Design review of a minibinder against bacterial dUTP diphosphatase

Target, bacterial dUTP diphosphatase: MPIKLKKTNPDAVIPQFKTKGSAGADLYASEECYVRSGTTELVKTGISLAIPEGYCGLVQGRSGLSLKGNYHVKTGTIDSDYRGEIGVIVSNSDRFEDLIIAKGDRIAQILFIAVSQVDFIECHSLDDTERGSGGFGSTGINDGMP

Starting minibinder, 84 residues: EKVTAELELLSESRDPEGNLVRRFRVTIFSEGRPPEEREIEVVFRPGKPLVVRPRNFSLKALFAVHRVVRKMYGRPVYIRRIDQ

The site centered on the target's strand residues Cys33, Tyr34, Asp98, Leu99 and Ile100, bordered by charged loops. On helix 1 of the binder, Leu59 and Leu62 lay against target Tyr34, His66 met Ile100, and Phe63 covered Glu32, Cys33, Tyr34 and Ile100. On binder strand 5, Ile79 touched target Tyr34 and Ile100 and made a backbone-to-backbone hydrogen bond with Asp98, while Tyr78 rested on Glu97 and Leu99.

Salt bridges joined binder Arg45 and Arg80 to target Glu97, Arg67 to Glu32, and Arg70 to Asp105. Binder Arg81 sat near the like charge of target Arg36.

Nothing was measured in a lab: all structures and effects came from computation. Each mutant was made from and compared with the reference, the best design so far, which at first was the starting sequence.

L62F+R80N gave a large predicted loss. In the reference, binder Leu62 leaned on target Tyr34, and binder Arg80 lay along Glu97 and paired with its charge. The mutant could not be placed reliably, so its contacts were unknown. A bulkier ring might have crowded Tyr34, and a short, neutral asparagine could not supply a salt bridge.

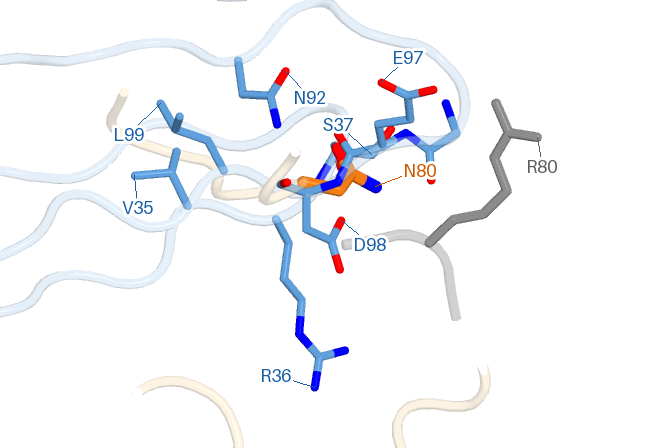
R80N overlaid on the reference pose near target Arg36, Phe96, Glu97 and Asp98, with the old side chain gray, the new one orange and target residues blue. In every panel, a dashed line is a polar contact in that particular model; the text goes by what most predictions agree on, which may be fewer bonds.

R45Y+L62F also underperformed badly in silico. It put the same phenylalanine on the helix and removed the charge that binder loop residue Arg45 had offered target Glu97. No dependable pose emerged. The shared L62F was a suspect, but both mutants had also given up an arginine partner of Glu97.

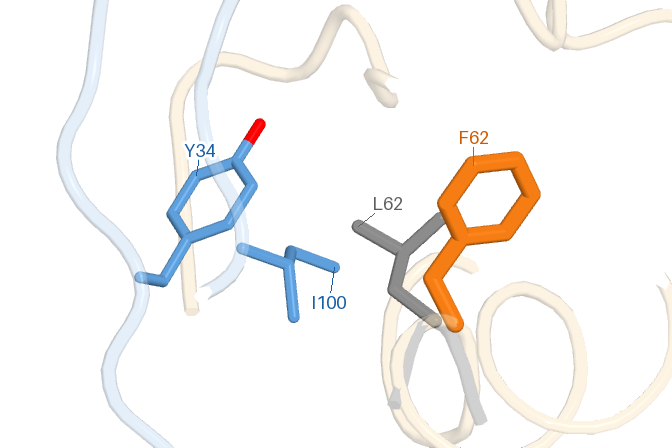
L62F overlaid on the reference pose, beside target Tyr34 and Ile100.

With R45K+L62V, predicted affinity fell steeply. Lysine kept the positive charge that had faced target Glu97, and valine kept a hydrocarbon where leucine had met Tyr34, yet the binder's placement was uncertain. Both replacements were shorter than the originals, which suggested that reach or shape mattered at one or both positions.

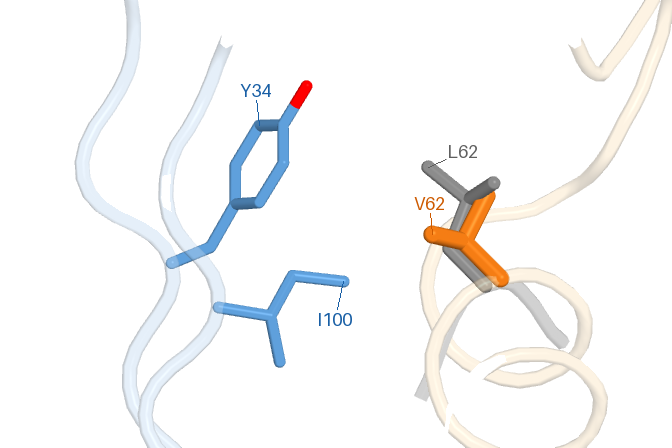
L62V with target Tyr34 and Ile100.

F63Y+Q84D ranked about level with the reference and was not carried forward. Binder Tyr63 covered target Glu32, Cys33, Tyr34 and Ile100 as phenylalanine had, and added a hydrogen bond to the backbone of Tyr34. At the binder's C-terminus, neither Gln84 nor Asp84 held a lasting contact. The site apparently had room for the hydroxyl, although the extra bond came with no net benefit.

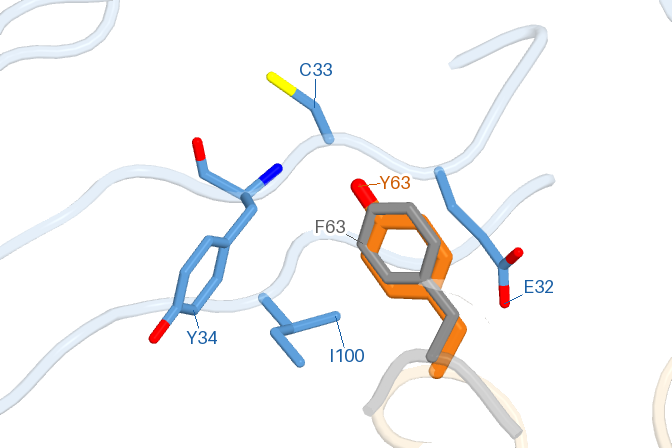
F63Y with target Glu32, Cys33, Tyr34 and Ile100.

The calculation strongly disfavored V51N+L62I. Binder position 51, on strand 4, only grazed target Glu97 as either valine or asparagine. Ile62 merely brushed target Tyr34 and Ile100, whereas leucine had sat firmly on Tyr34. Binder Ile79 also lost its contact with Tyr34, and Arg80 gave up its salt bridge to Glu97 while coming to rest on Phe96. Isoleucine's branch next to the backbone may have loosened the fit around the tyrosine, though V51N could have contributed.

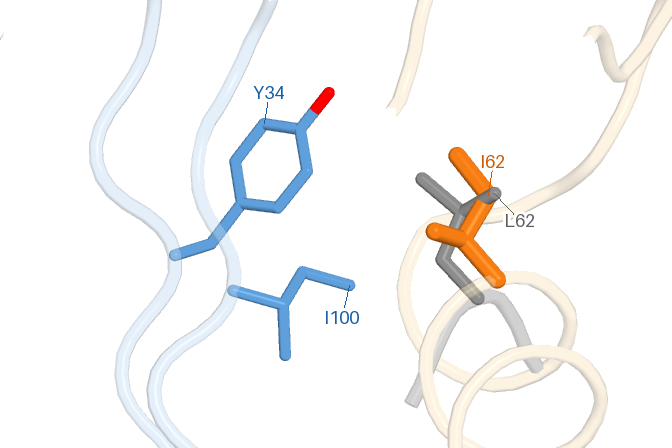
L62I with target Tyr34 and Ile100.

L62W+R70E ranked far worse. Tryptophan brought a much larger side chain to the spot facing target Tyr34, and glutamate reversed the charge of the helix residue that had paired with target Asp105. Crowding and repulsion were both plausible, but there was no trustworthy model of the complex in which to check them.

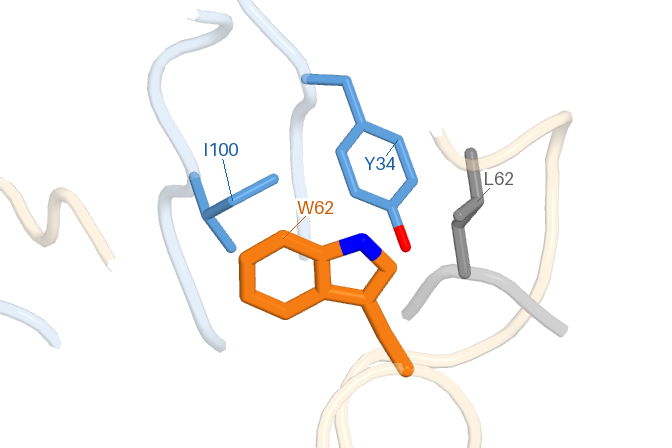
L62W with target Tyr34 and Ile100.

F63M+Y78K brought another large predicted loss. It removed the binder's aromatic rings from the patch around target Cys33 and from the surface of Glu97 and Leu99, leaving flexible chains in their place. The binding mode was unresolved. Methionine may have been a poor substitute for the broad face of Phe63, but its effect could not be separated from that of the lysine.

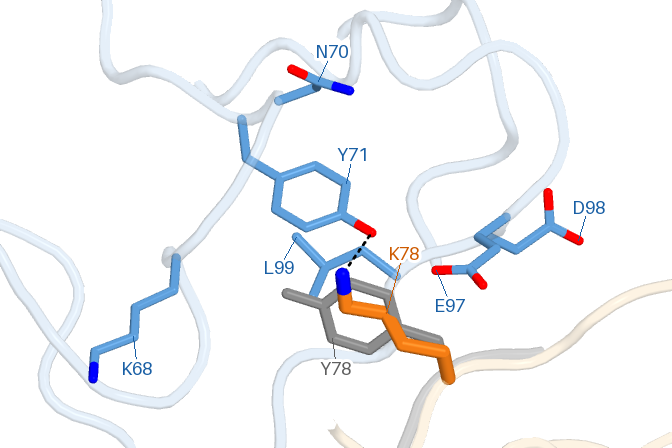
Y78K with target Lys68, Tyr71, Glu97 and Leu99.

L59T+R81P outperformed the starting design in silico and became the reference. Binder Thr59 still lay against target Tyr34, as leucine had. In the binder's terminal loop, Pro81 lightly touched target Tyr34 and Asp98, replacing the arginine that had stood close to Arg36. Elsewhere, binder Arg67 settled against Glu32, and Ile79 came away from Tyr34. Relief of repulsion from Arg36 was a reasonable explanation, perhaps aided by proline stiffening the loop, but neither edit was tested alone. Both were carried forward.

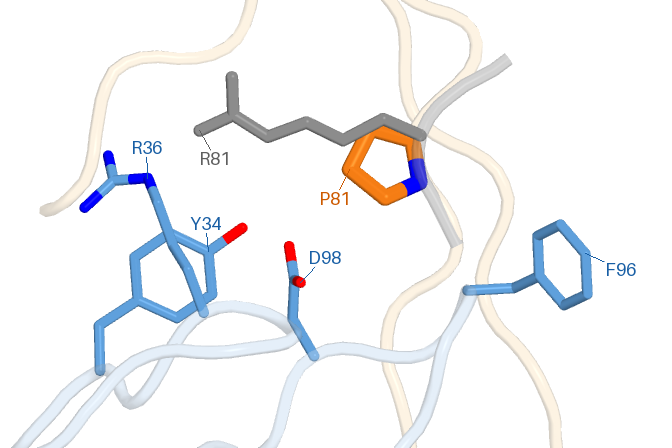
R81P with target Tyr34, Arg36, Phe96 and Asp98.

Against this new reference, R45L+L62D ranked far worse. Leucine could not replace the salt bridge from binder Arg45 to target Glu97. Aspartate put a charge where Leu62 had covered the ring of target Tyr34, and burying it there would probably have been costly. The prediction did not settle on a binding arrangement.

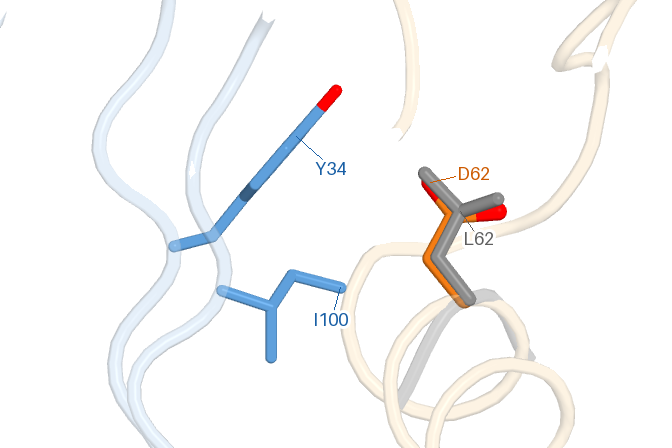
L62D overlaid on the reference pose, beside target Tyr34 and Ile100.

Predicted affinity fell sharply for F63Y+I79T. In the reference, binder Phe63 spanned the patch from target Glu32 to Ile100, while Ile79 touched Ile100 and bonded to the backbone of Asp98. The mutant had no reliable pose. Since Tyr63 had been tolerated earlier, albeit in a different background, suspicion fell mainly on I79T. Threonine could in principle make the same backbone bond, but offered less nonpolar surface to Ile100.

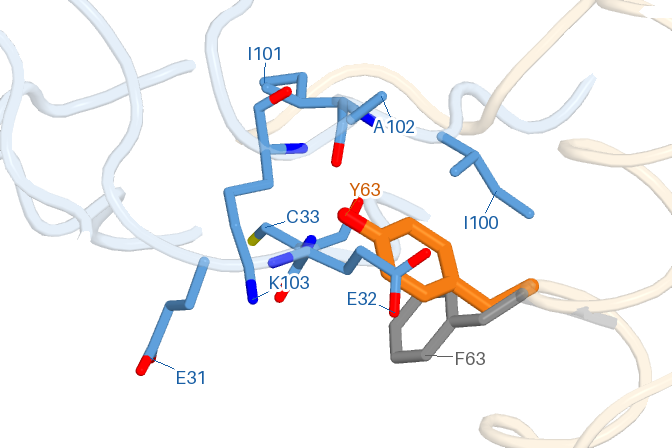
F63Y overlaid on the reference pose, near target Glu32, Cys33, Ile100 and Ala102.

F63N+I79V was heavily disfavored by the calculation. A small polar amide replaced the binder's ring over target Cys33 and Tyr34, and valine trimmed a carbon from the strand residue beside Ile100. Both original side chains had touched target Ile100, so the pair may have uncovered it from two sides, though the complex was too uncertain to show this.

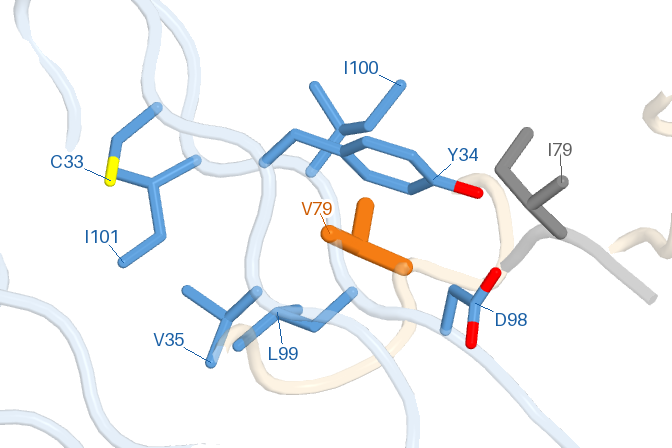
I79V overlaid on the reference pose, near target Tyr34, Asp98, Leu99 and Ile100.

V51M+L62G underperformed by a wide margin in silico. Binder Val51 had made only glancing contact with target Glu97, whereas glycine removed the whole side chain that had met Tyr34 and might also have destabilized helix 1. That made L62G the likelier cause, although no credible pose was available to confirm it.

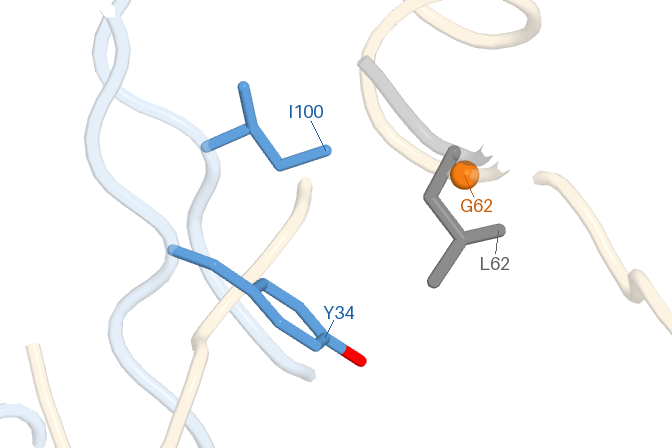
L62G overlaid on the reference pose, beside target Tyr34 and Ile100.

A large predicted loss followed L62Q+F63L. These neighbors on the binder's helix had both pressed against target Tyr34, with Phe63 also reaching Glu32, Cys33 and Ile100. Glutamine made the first polar, and leucine made the second smaller and nonaromatic. The new contacts could not be determined, but either change could have weakened the helix's nonpolar face.

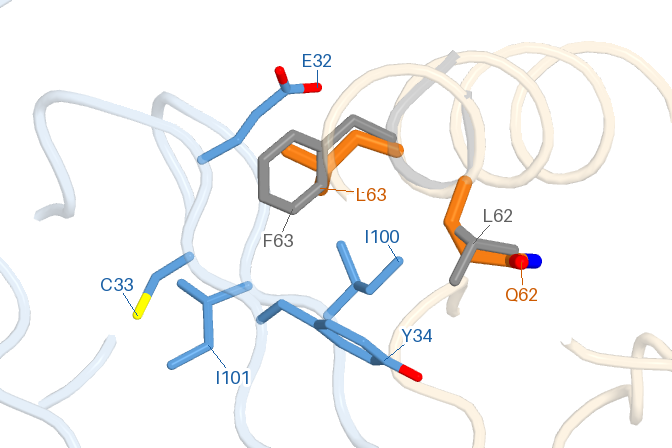
F63L and L62Q overlaid on the reference pose, near target Glu32, Cys33, Tyr34 and Ile100.

H66L+I79Y ranked much worse as well. Binder His66 and Ile79 had converged on target Ile100 from helix and strand, and the mutant found no convincing position. A tyrosine might have been too bulky to let strand 5 keep its backbone bond with target Asp98. The effect of leucine at position 66 remained unknown.

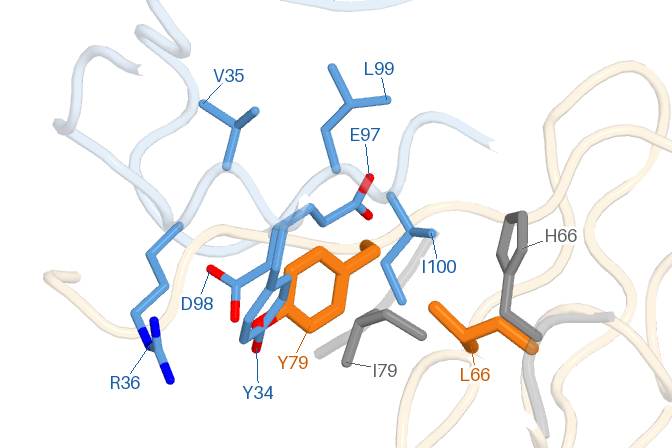
I79Y and H66L overlaid on the reference pose, near target Tyr34, Arg36, Asp98 and Ile100.

With Y78R+Q84R, predicted affinity rose, and the mutant became the reference. Binder Tyr78 had rested on target Glu97 and Leu99 and, in the preceding reference, had hydrogen bonded to the backbone of Lys68. Arg78 gave up that bond but kept the packing, and it both lay against and hydrogen bonded to target Tyr71. Binder Arg84 formed a salt bridge with Asp98, where glutamine had found no regular partner. Long, positive side chains seemed to suit this acidic stretch, although the gain could not be assigned to either one. Both edits were carried forward alongside L59T+R81P.

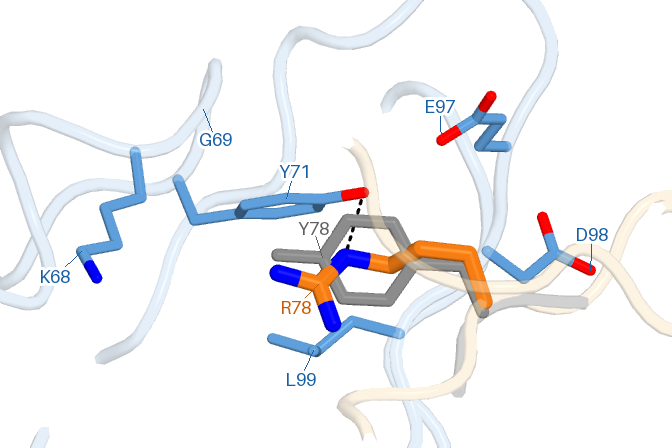
Y78R with target Lys68, Tyr71, Glu97 and Leu99.

L62H+I79V fell far short of the updated reference in silico. Histidine put a polar ring where binder Leu62 had met target Tyr34. Valine shortened Ile79, which by then touched both Asp98 and Ile100 while keeping its backbone bond. The complex could not be modelled with confidence, suggesting that the added arginines did not make up for disturbing these nonpolar contacts.

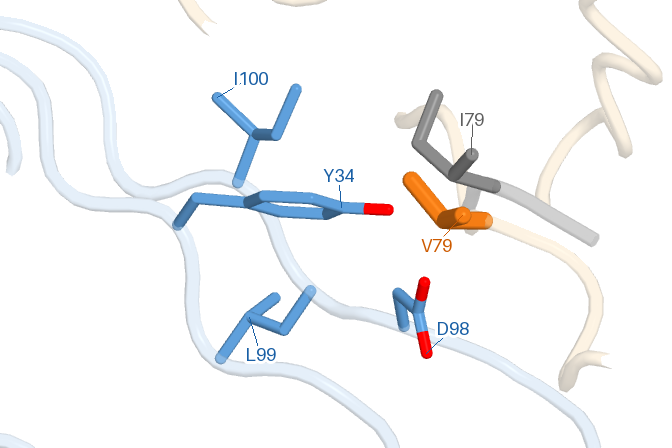
I79V overlaid on the reference pose, near target Tyr34, Asp98, Leu99 and Ile100.

R45H+R70Q was strongly disfavored by the calculation. The binder's salt bridges to target Glu97 and Asp105 disappeared, and neither His45 nor Gln70 kept a consistent contact. Other binder residues shifted: Arg78 paired with Glu97 but left Leu99, Arg80 moved from Phe96 to Glu97, Pro81 settled on Asp98, and Thr59 lost a hydrogen bond it had made to Arg36 in the reference. With the central nonpolar residues unedited, the result implied that at least one of these outer arginines mattered a great deal.

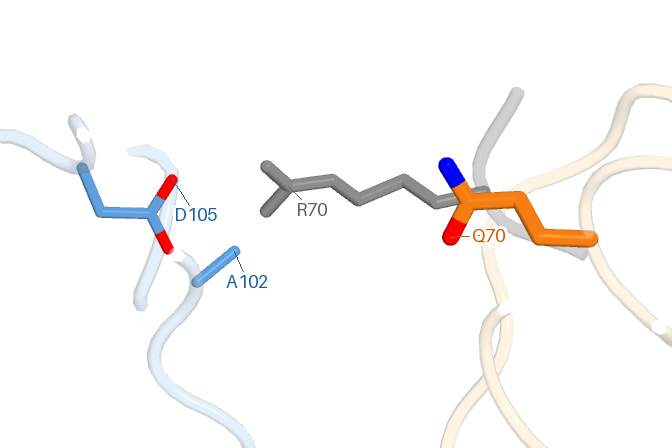
R70Q with target Ala102 and Asp105.

The best design overall was L59T+Y78R+R81P+Q84R, which ranked far better than the start and had a confidently predicted interface. Its sequence was: EKVTAELELLSESRDPEGNLVRRFRVTIFSEGRPPEEREIEVVFRPGKPLVVRPRNFSTKALFAVHRVVRKMYGRPVRIRPIDR

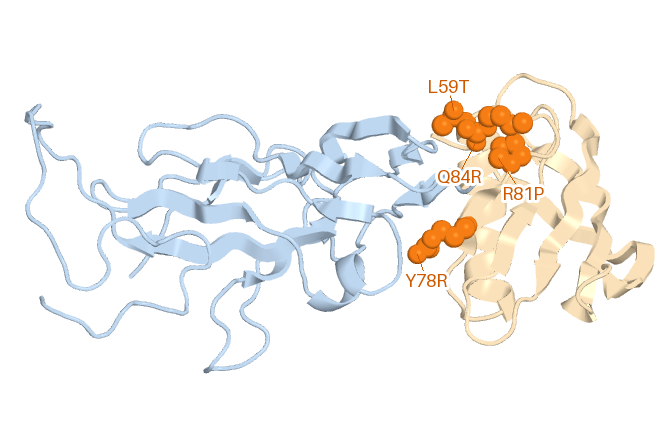
The whole final complex, with the target pale blue, the binder pale orange and the side chains that differ from the start as orange spheres.

The predictions favored a closely fitted nonpolar center over target Tyr34 and Ile100. Binder position 62 was best left as leucine: every mutant that made it larger, smaller, differently branched or polar lost heavily, although each carried a second edit. Position 63 appeared to need an aromatic ring, with phenylalanine retained and tyrosine tolerated in one pairing. Position 79 was best as isoleucine, touching target Ile100 while its backbone bonded to Asp98. Binder His66 added cover on Ile100, and position 59 accepted a threonine that could meet both Tyr34 and Arg36.

Around that center, the calculation favored binder arginines facing the target's acids: Arg45 at Glu97, Arg67 at Glu32, Arg70 at Asp105 and Arg84 at Asp98, with Arg78 reaching Tyr71 and Arg80 lying on Phe96. The exception was position 81, beside target Arg36, where the preferred designs carried an uncharged proline. On these predictions, the things to avoid were reshaping Leu62 or Ile79, removing the ring at 63, stripping the arginines at 45 and 70, and placing positive charge next to target Arg36.